Biochemist: Which surface does this antibody Fv cover? The target is the RWD domain of the Arabidopsis thaliana eIF-2-alpha kinase GCN2.

Target sequence: EEITALSAIFQEDCKVVSDSRSPPQIAIKLRPYSKDMGYEDTDISAMLIVRCLPGYPYKCPKLQITPEQGLTTADAEKLLSLLEDQANSNAREGRVMIFNLVEAAQEFLSEI

Starting design: VH: QVQLQESGPGLVKPSETLSLTCTVSGFRVTLHAWHWVRQAPGKGLEWLGVILGEDLTDYNTPFTSRLTISVDTSKNQFSLKLSSVTAADTAVYYCARSFDDAFDHWGQGTLVTVSS VL: EIVLTQSPDFQSVTPKEKVTITCRASQSVKKNLHWYQQKPDQSPKLLIKHASKLESGIPSRFSGSGSGTDFTLTINSLEAEDAATYYCQQSNLLTATFGQGTKLEIK

Folding the sequences together gives this model.
Amino acid sequence: EEITALSAIFQEDCKVVSDSRSPPQIAIKLRPYSKDMGYEDTDISAMLIVRCLPGYPYKCPKLQITPEQGLTTADAEKLLSLLEDQANSNAREGRVMIFNLVEAAQEFLSEI
Amino acid sequence: QVQLQESGPGLVKPSETLSLTCTVSGFRVTLHAWHWVRQAPGKGLEWLGVILGEDLTDYNTPFTSRLTISVDTSKNQFSLKLSSVTAADTAVYYCARSFDDAFDHWGQGTLVTVSS
Amino acid sequence: EIVLTQSPDFQSVTPKEKVTITCRASQSVKKNLHWYQQKPDQSPKLLIKHASKLESGIPSRFSGSGSGTDFTLTINSLEAEDAATYYCQQSNLLTATFGQGTKLEIK
């Protein structure tokens, strides 16, 4: 299942938050794409919050980007817009999407 | 520049609800993760919980049944409610922001005494 | 649950000495360990984040090291103003745990 795979892949960088009555919320720490290269000079990070709504993956999730080190508000807004466009595309086809959103976000952070 | 200020009653009776508010200046409250940390007199720091955005919360395990953290976006504030208090809840309460995993901004703290 | 244990609990120190404080985590926290200074009646002040990254505005006599479970805060050439209580803190995404604190006093 998507949530289990995300937790296995991202481990301490992924937190699943759910109460018993609502769809899960997923918080994922985002870093530039090459995280296994020496990160001592990389100061960019952000948090992606994905709130799945009833009907996911056919219903687009709500997304939030919380900028942390090295990310401007303007870049956070650009990233959010990019991810919302991709979420809409995946929702139209009913595809689970959170891993793809994370990969797109990591690539975006690597290019700025 | 981010500034945090705690406010609320300094005295709360046992079994009642402790209620505090943190007013955030210089940043929108929905943009970051905001925490409550307390320190009983002469004791160490104890993390209570966090709110991120409007409603993503997580609470320290001993407090999960008594603690609520919430946001008021119109006032740019976040709040703590701790129910069923006892003398053990007497402490200085701090609000704080986390940024890049660490607490880089703290309020001045407000002492709350639980006493009859 | 991650427990942080600091050593020593208390140390009486002489100005200009090198001071070392340790923090041990009950399981690996990689480099997600941060250090704070708290003077009496003041809020904590962030000194070092991610084990070794000195926060802006903090004197260079402070340094941090370690990863995994064992971490050290070092004050080279202690000054009188460094008398305070020091806390380590681990972060786990949005959540946090503090060590019990180490109090430094000037002889």

Structural biologist: It lies across the target's strands, where hydrophobic Val17, Met47 and Ile49 sit among charged residues such as Lys15, Lys29 and Glu68. All structures and outcomes here are computed, and none has been confirmed by experiment. I label binder residues heavy or light; the rest belong to the target. Numbering runs sequentially along each chain.

Biochemist: What does heavy Leu56Tyr do in CDR-H2?

Structural biologist: Predicted affinity holds about level, so the starting design remains the incumbent. The leucine rests against target Val17, Gln25 and Ile49. Tyrosine keeps these and reaches Ala27, but heavy Asp100 loses its hydrogen bond to Ser45. Gains and losses may simply cancel.

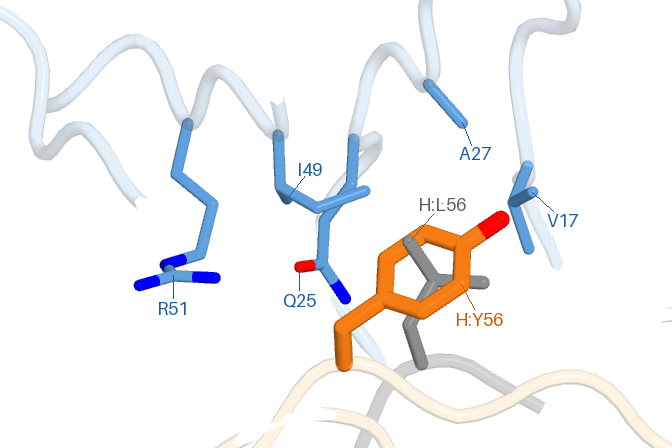
Heavy Leu56Tyr, with the old side chain gray, the new one orange, and target Val17, Gln25, Ala27, Ile49 and Arg51 blue. The close-ups each come from a single predicted structure, whose polar contacts are dashed; the text goes by what most predictions agree on, which may be fewer bonds.

Biochemist: And heavy Leu31Asn, in CDR-H1?

Structural biologist: It ranks slightly lower and is dropped. Leucine grazes target Thr66 and Pro67, and the more polar asparagine grazes only Thr66. Elsewhere, salt bridges form with Arg31 while the one to Arg51 disappears, so the contacts offer no clear cause.

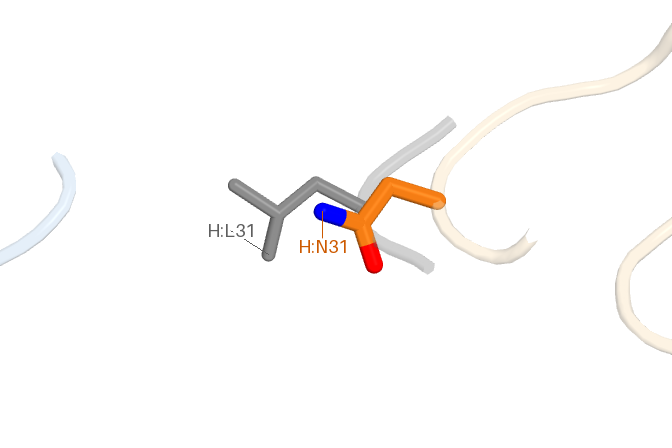
The heavy Leu31Asn change in close-up.

Biochemist: What about reversing a charge in CDR-H3 with heavy Asp100Arg?

Structural biologist: Predicted affinity falls sharply, and the aspartate stays. It hydrogen-bonds to target Ser45 and lies against Gln69, though close to the like charge of Glu68. Arginine might seem a natural partner for that glutamate, yet the binder can no longer be placed reliably. Perhaps this site needs a short hydrogen-bond acceptor.

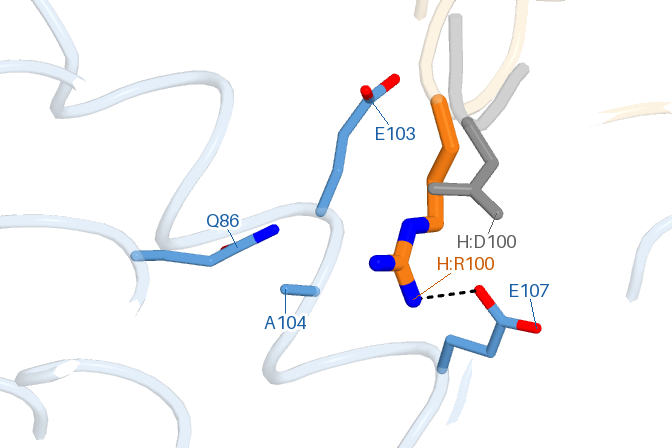
Heavy Asp100Arg, with the old binder laid onto the new pose and target Gln86, Glu103, Ala104 and Glu107 drawn.

Biochemist: How does the neighbouring change, heavy Phe99Tyr, fare?

Structural biologist: It is a far poorer predicted binder, so the incumbent stands. Phenylalanine leans on target Glu68 and Gln69, whereas tyrosine leaves the binding arrangement uncertain. The added hydroxyl may make the side chain too long, but there are no dependable new contacts to judge by.

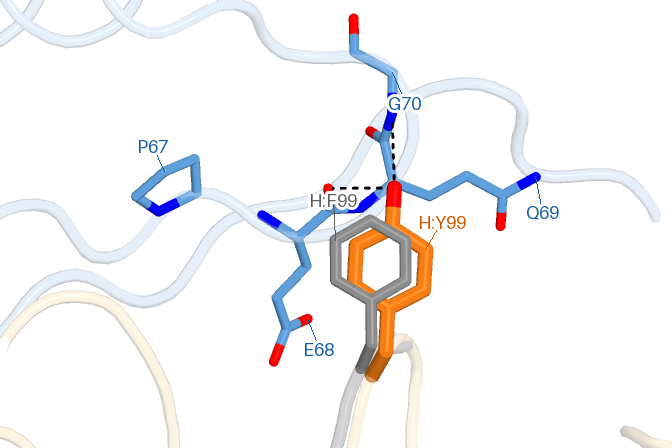
Heavy Phe99Tyr with target Pro67, Glu68, Gln69 and Gly70.

Biochemist: What happens in CDR-L3 with light Leu93Phe?

Structural biologist: That is predicted to strengthen binding, and it becomes the incumbent. Leucine touches target Asp13, Cys14, Lys15, Lys29 and Met47. Phenylalanine retains them and adds Ala27 and Ile28, so its ring probably fills the patch more completely. Lysines can suit such a ring because their charges sit on long hydrocarbon stems. Elsewhere, heavy Glu54 gains a salt bridge to Lys62.

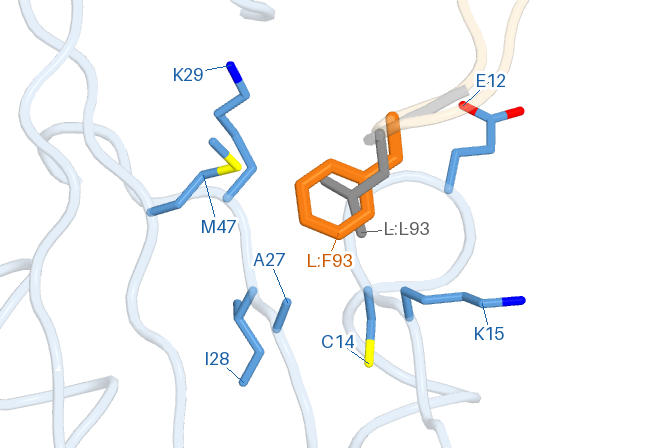
Light Leu93Phe among target Cys14, Lys15, Ala27, Ile28, Lys29 and Met47.

Biochemist: Then what does heavy Glu54Val do?

Structural biologist: Predicted affinity falls a little, and glutamate is retained. Valine cannot form this CDR-H2 salt bridge to target Lys62 and only brushes Arg51. Light Lys30 also loses its pairing with Glu12, although new salt bridges from CDR-H3 may soften the cost.

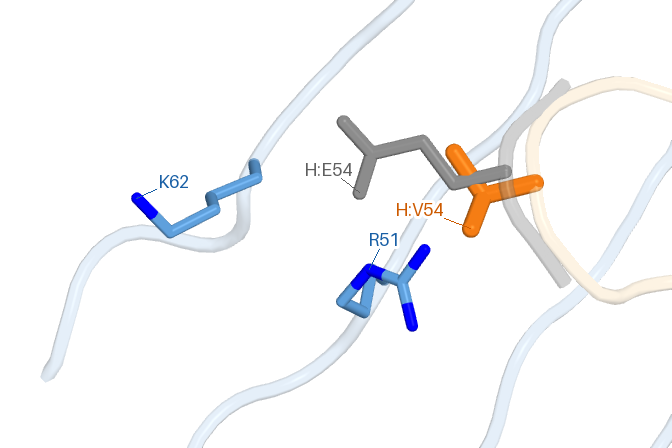
Heavy Glu54Val with target Arg51 and Lys62.

Biochemist: And the round with heavy Leu56Phe?

Structural biologist: It ranks far lower and is discarded. In the incumbent, leucine meets target Val17, Gln25 and Ala27. The ring adds Ile49, but hydrogen bonds from heavy Asp55 to Gln25 and from the heavy Leu31 backbone to Thr66 give way to others. Tyrosine was tolerated in the starting design, so bulk alone doesn't explain so large a drop.

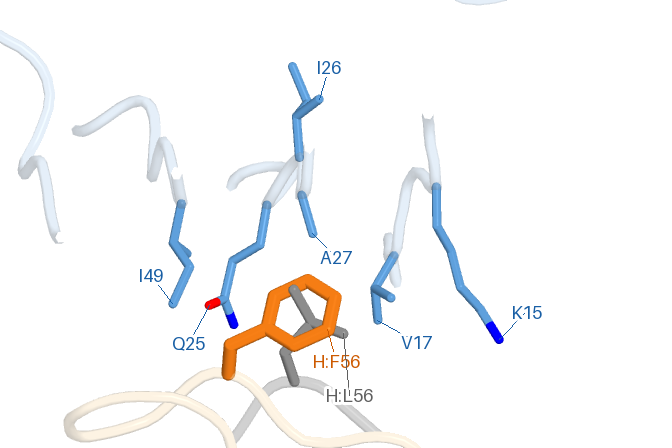
Heavy Leu56Phe beside target Val17, Gln25, Ala27 and Ile49.

Biochemist: What comes of heavy Asp58Pro, also in CDR-H2?

Structural biologist: It is predicted to weaken binding slightly and isn't kept. Aspartate lies against target Lys15 and pairs with its charge, while proline makes no lasting contact. Losing that salt bridge is a plausible cause, though proline also restricts the backbone.

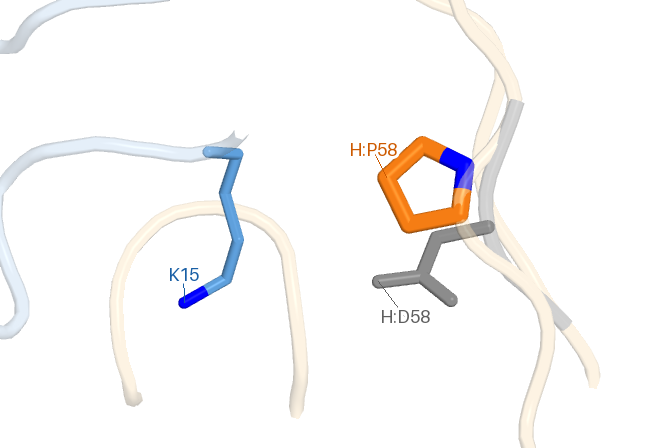
Heavy Asp58Pro with target Lys15.

Biochemist: How about heavy Phe99Asn?

Structural biologist: Predicted affinity rises, and the change joins light Phe93 in the incumbent. The ring touched target Glu68 and Gln69; asparagine touches only Glu68. However, heavy Asp100 gains salt bridges to Lys29 and Arg31, and light Lys53 pairs with Asp43. A smaller polar residue may let the loop settle against this charged surface, which would also fit the result with the larger tyrosine.

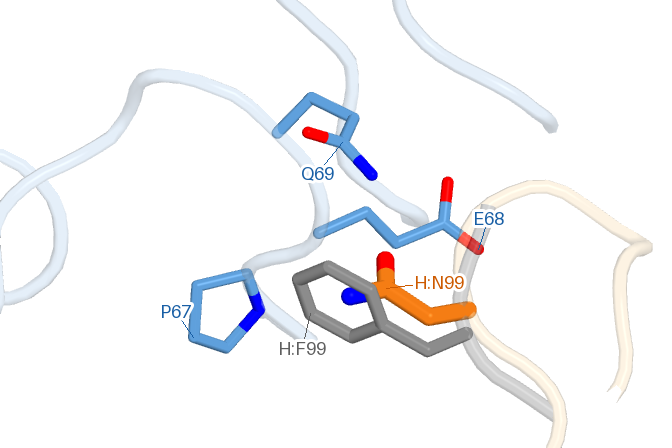
Heavy Phe99Asn beside target Pro67, Glu68 and Gln69.

Biochemist: What if light Phe93Leu restores the original residue?

Structural biologist: That gives a poorer predicted binder, so phenylalanine stays. Leucine holds the rest of the patch but gives up target Ala27 and Ile28, just the contacts the ring had added. This supports the idea that the ring's reach matters.

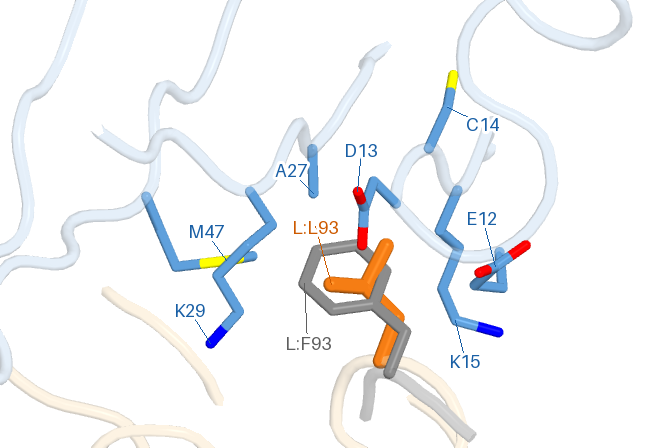
Light Phe93Leu among target Asp13, Cys14, Lys15, Ala27, Lys29 and Met47.

Biochemist: And next door, light Leu94Ile?

Structural biologist: The ranking hardly moves, and the incumbent keeps leucine. It contacts target Lys15 and Met47, whereas isoleucine, similarly hydrophobic but differently branched, meets only Met47. The contact with Lys15 from this position seems to matter little.

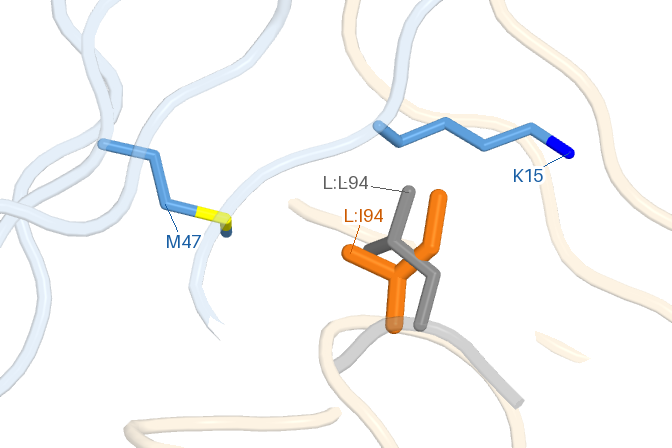
Light Leu94Ile with target Lys15 and Met47.

Biochemist: Back in CDR-H3, what does heavy Asp101Trp do?

Structural biologist: Predicted affinity is essentially unchanged, and tryptophan isn't adopted. A salt bridge to target Lys29 is exchanged for packing against Lys29 and Met47, while light Lys53 loses its pairing with Asp43. The packing may compensate, or the aspartate may have contributed little.

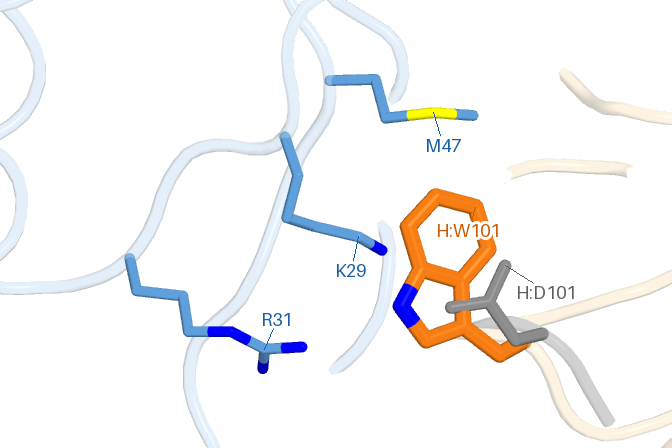
Heavy Asp101Trp with target Lys29, Arg31 and Met47.

Biochemist: And heavy Asp101Gly at the same position?

Structural biologist: It ranks slightly higher and enters the incumbent. Glycine gives up the salt bridge to target Lys29 and has no stable contact itself. Hydrogen bonds appear from heavy Asn99 to the backbone of Gln69, and from light Lys53 to that of Thr42. Heavy Asp100 already pairs with Lys29, so the neighbouring acid is probably dispensable, and flexibility may help the loop fit.

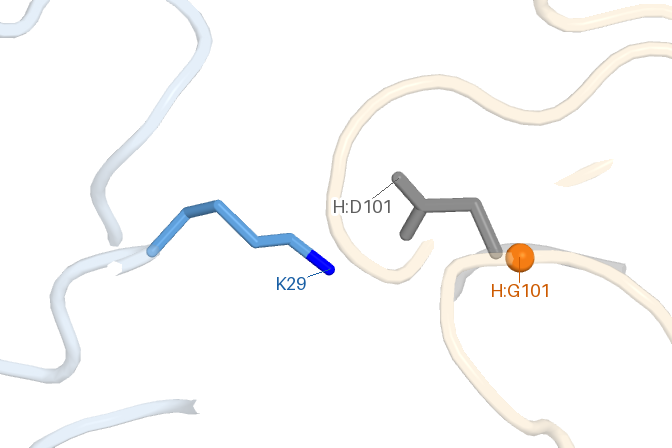
Heavy Asp101Gly with target Lys29.

Biochemist: What is the effect of light Phe93Tyr?

Structural biologist: It is predicted to weaken binding greatly, leaving the incumbent in place. Phenylalanine nestles against the patch around target Ala27, Ile28 and Met47, but with tyrosine no trustworthy arrangement emerges. The hydroxyl may lack room or a hydrogen-bond partner there.

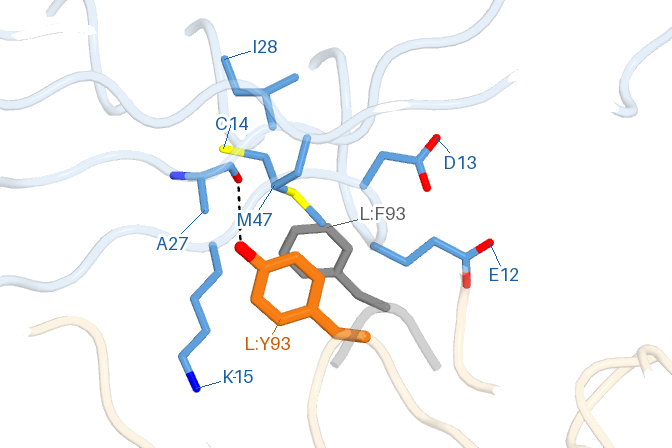
Light Phe93Tyr with target Asp13, Cys14, Lys15, Ala27, Ile28 and Met47.

Biochemist: How does heavy Phe27His, in CDR-H1, turn out?

Structural biologist: Predicted affinity falls, so the change is set aside. Phenylalanine has no persistent target contact, and histidine merely skims Thr73. Light Lys53 loses its hydrogen bond to Thr42, but the contacts explain little. The phenylalanine might support the loop's shape from within the antibody.

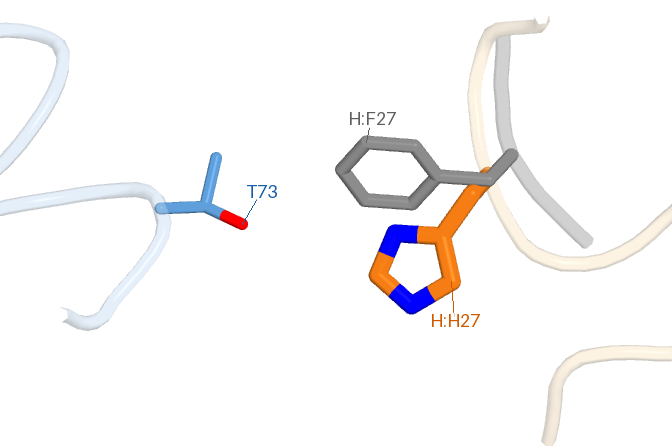
Heavy Phe27His with target Thr73.

Biochemist: And light Phe93Pro?

Structural biologist: This round yields a much poorer predicted binder, and phenylalanine remains. Proline reaches only target Glu12 and Asp13, abandoning Cys14, Lys15, Ala27, Ile28, Lys29 and Met47. Its small ring probably cannot span the patch and may also distort CDR-L3.

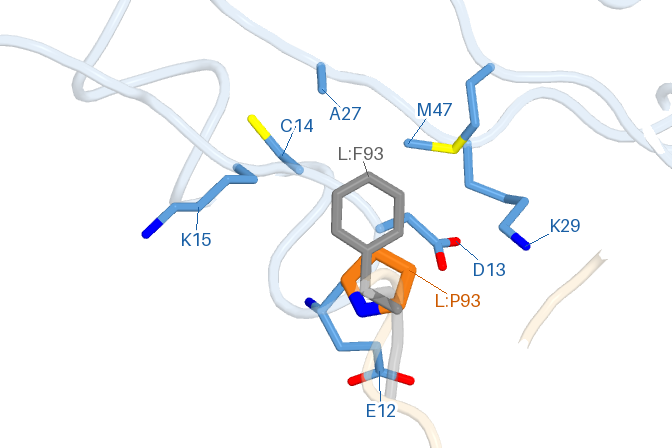
Light Phe93Pro with target Glu12, Asp13, Cys14, Lys15, Ala27, Lys29 and Met47.

Biochemist: Which design ranks highest overall?

Structural biologist: The one combining light Leu93Phe, heavy Phe99Asn and heavy Asp101Gly. It is a far better predicted binder than the start, with a confidently modelled interface.

Its sequence is: VH: QVQLQESGPGLVKPSETLSLTCTVSGFRVTLHAWHWVRQAPGKGLEWLGVILGEDLTDYNTPFTSRLTISVDTSKNQFSLKLSSVTAADTAVYYCARSNDGAFDHWGQGTLVTVSS VL: EIVLTQSPDFQSVTPKEKVTITCRASQSVKKNLHWYQQKPDQSPKLLIKHASKLESGIPSRFSGSGSGTDFTLTINSLEAEDAATYYCQQSNFLTATFGQGTKLEIK

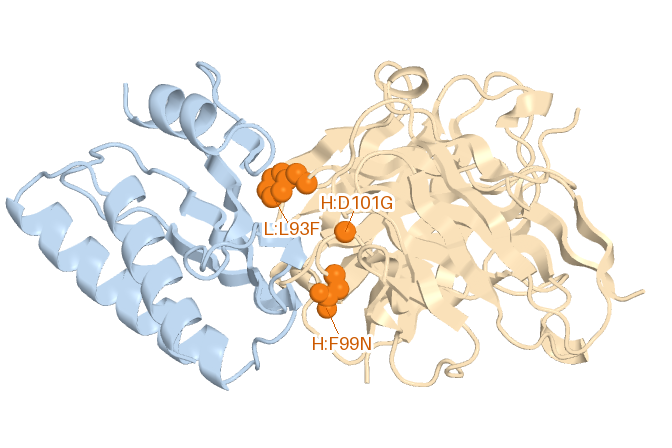
The whole final complex, with the target pale blue, the binder pale orange and side chains that differ from the start as orange spheres.

Biochemist: So what does this target want from a binder?

Structural biologist: The predictions favor phenylalanine at light 93, spread across the patch around target Ala27, Ile28 and Met47. In CDR-H3 they favor a small polar asparagine at heavy 99, an aspartate at heavy 100 facing Lys29, Arg31 and Ser45, and, more mildly, glycine at heavy 101. Around these, they favor keeping leucine at heavy 56 against Val17 and, by small margins, the acids at heavy 54 and 58.

They argue most strongly against tyrosine or proline at light 93, tyrosine at heavy 99, arginine at heavy 100 and phenylalanine at heavy 56. They also favor preserving heavy Phe27, even though it makes no lasting contact with the target.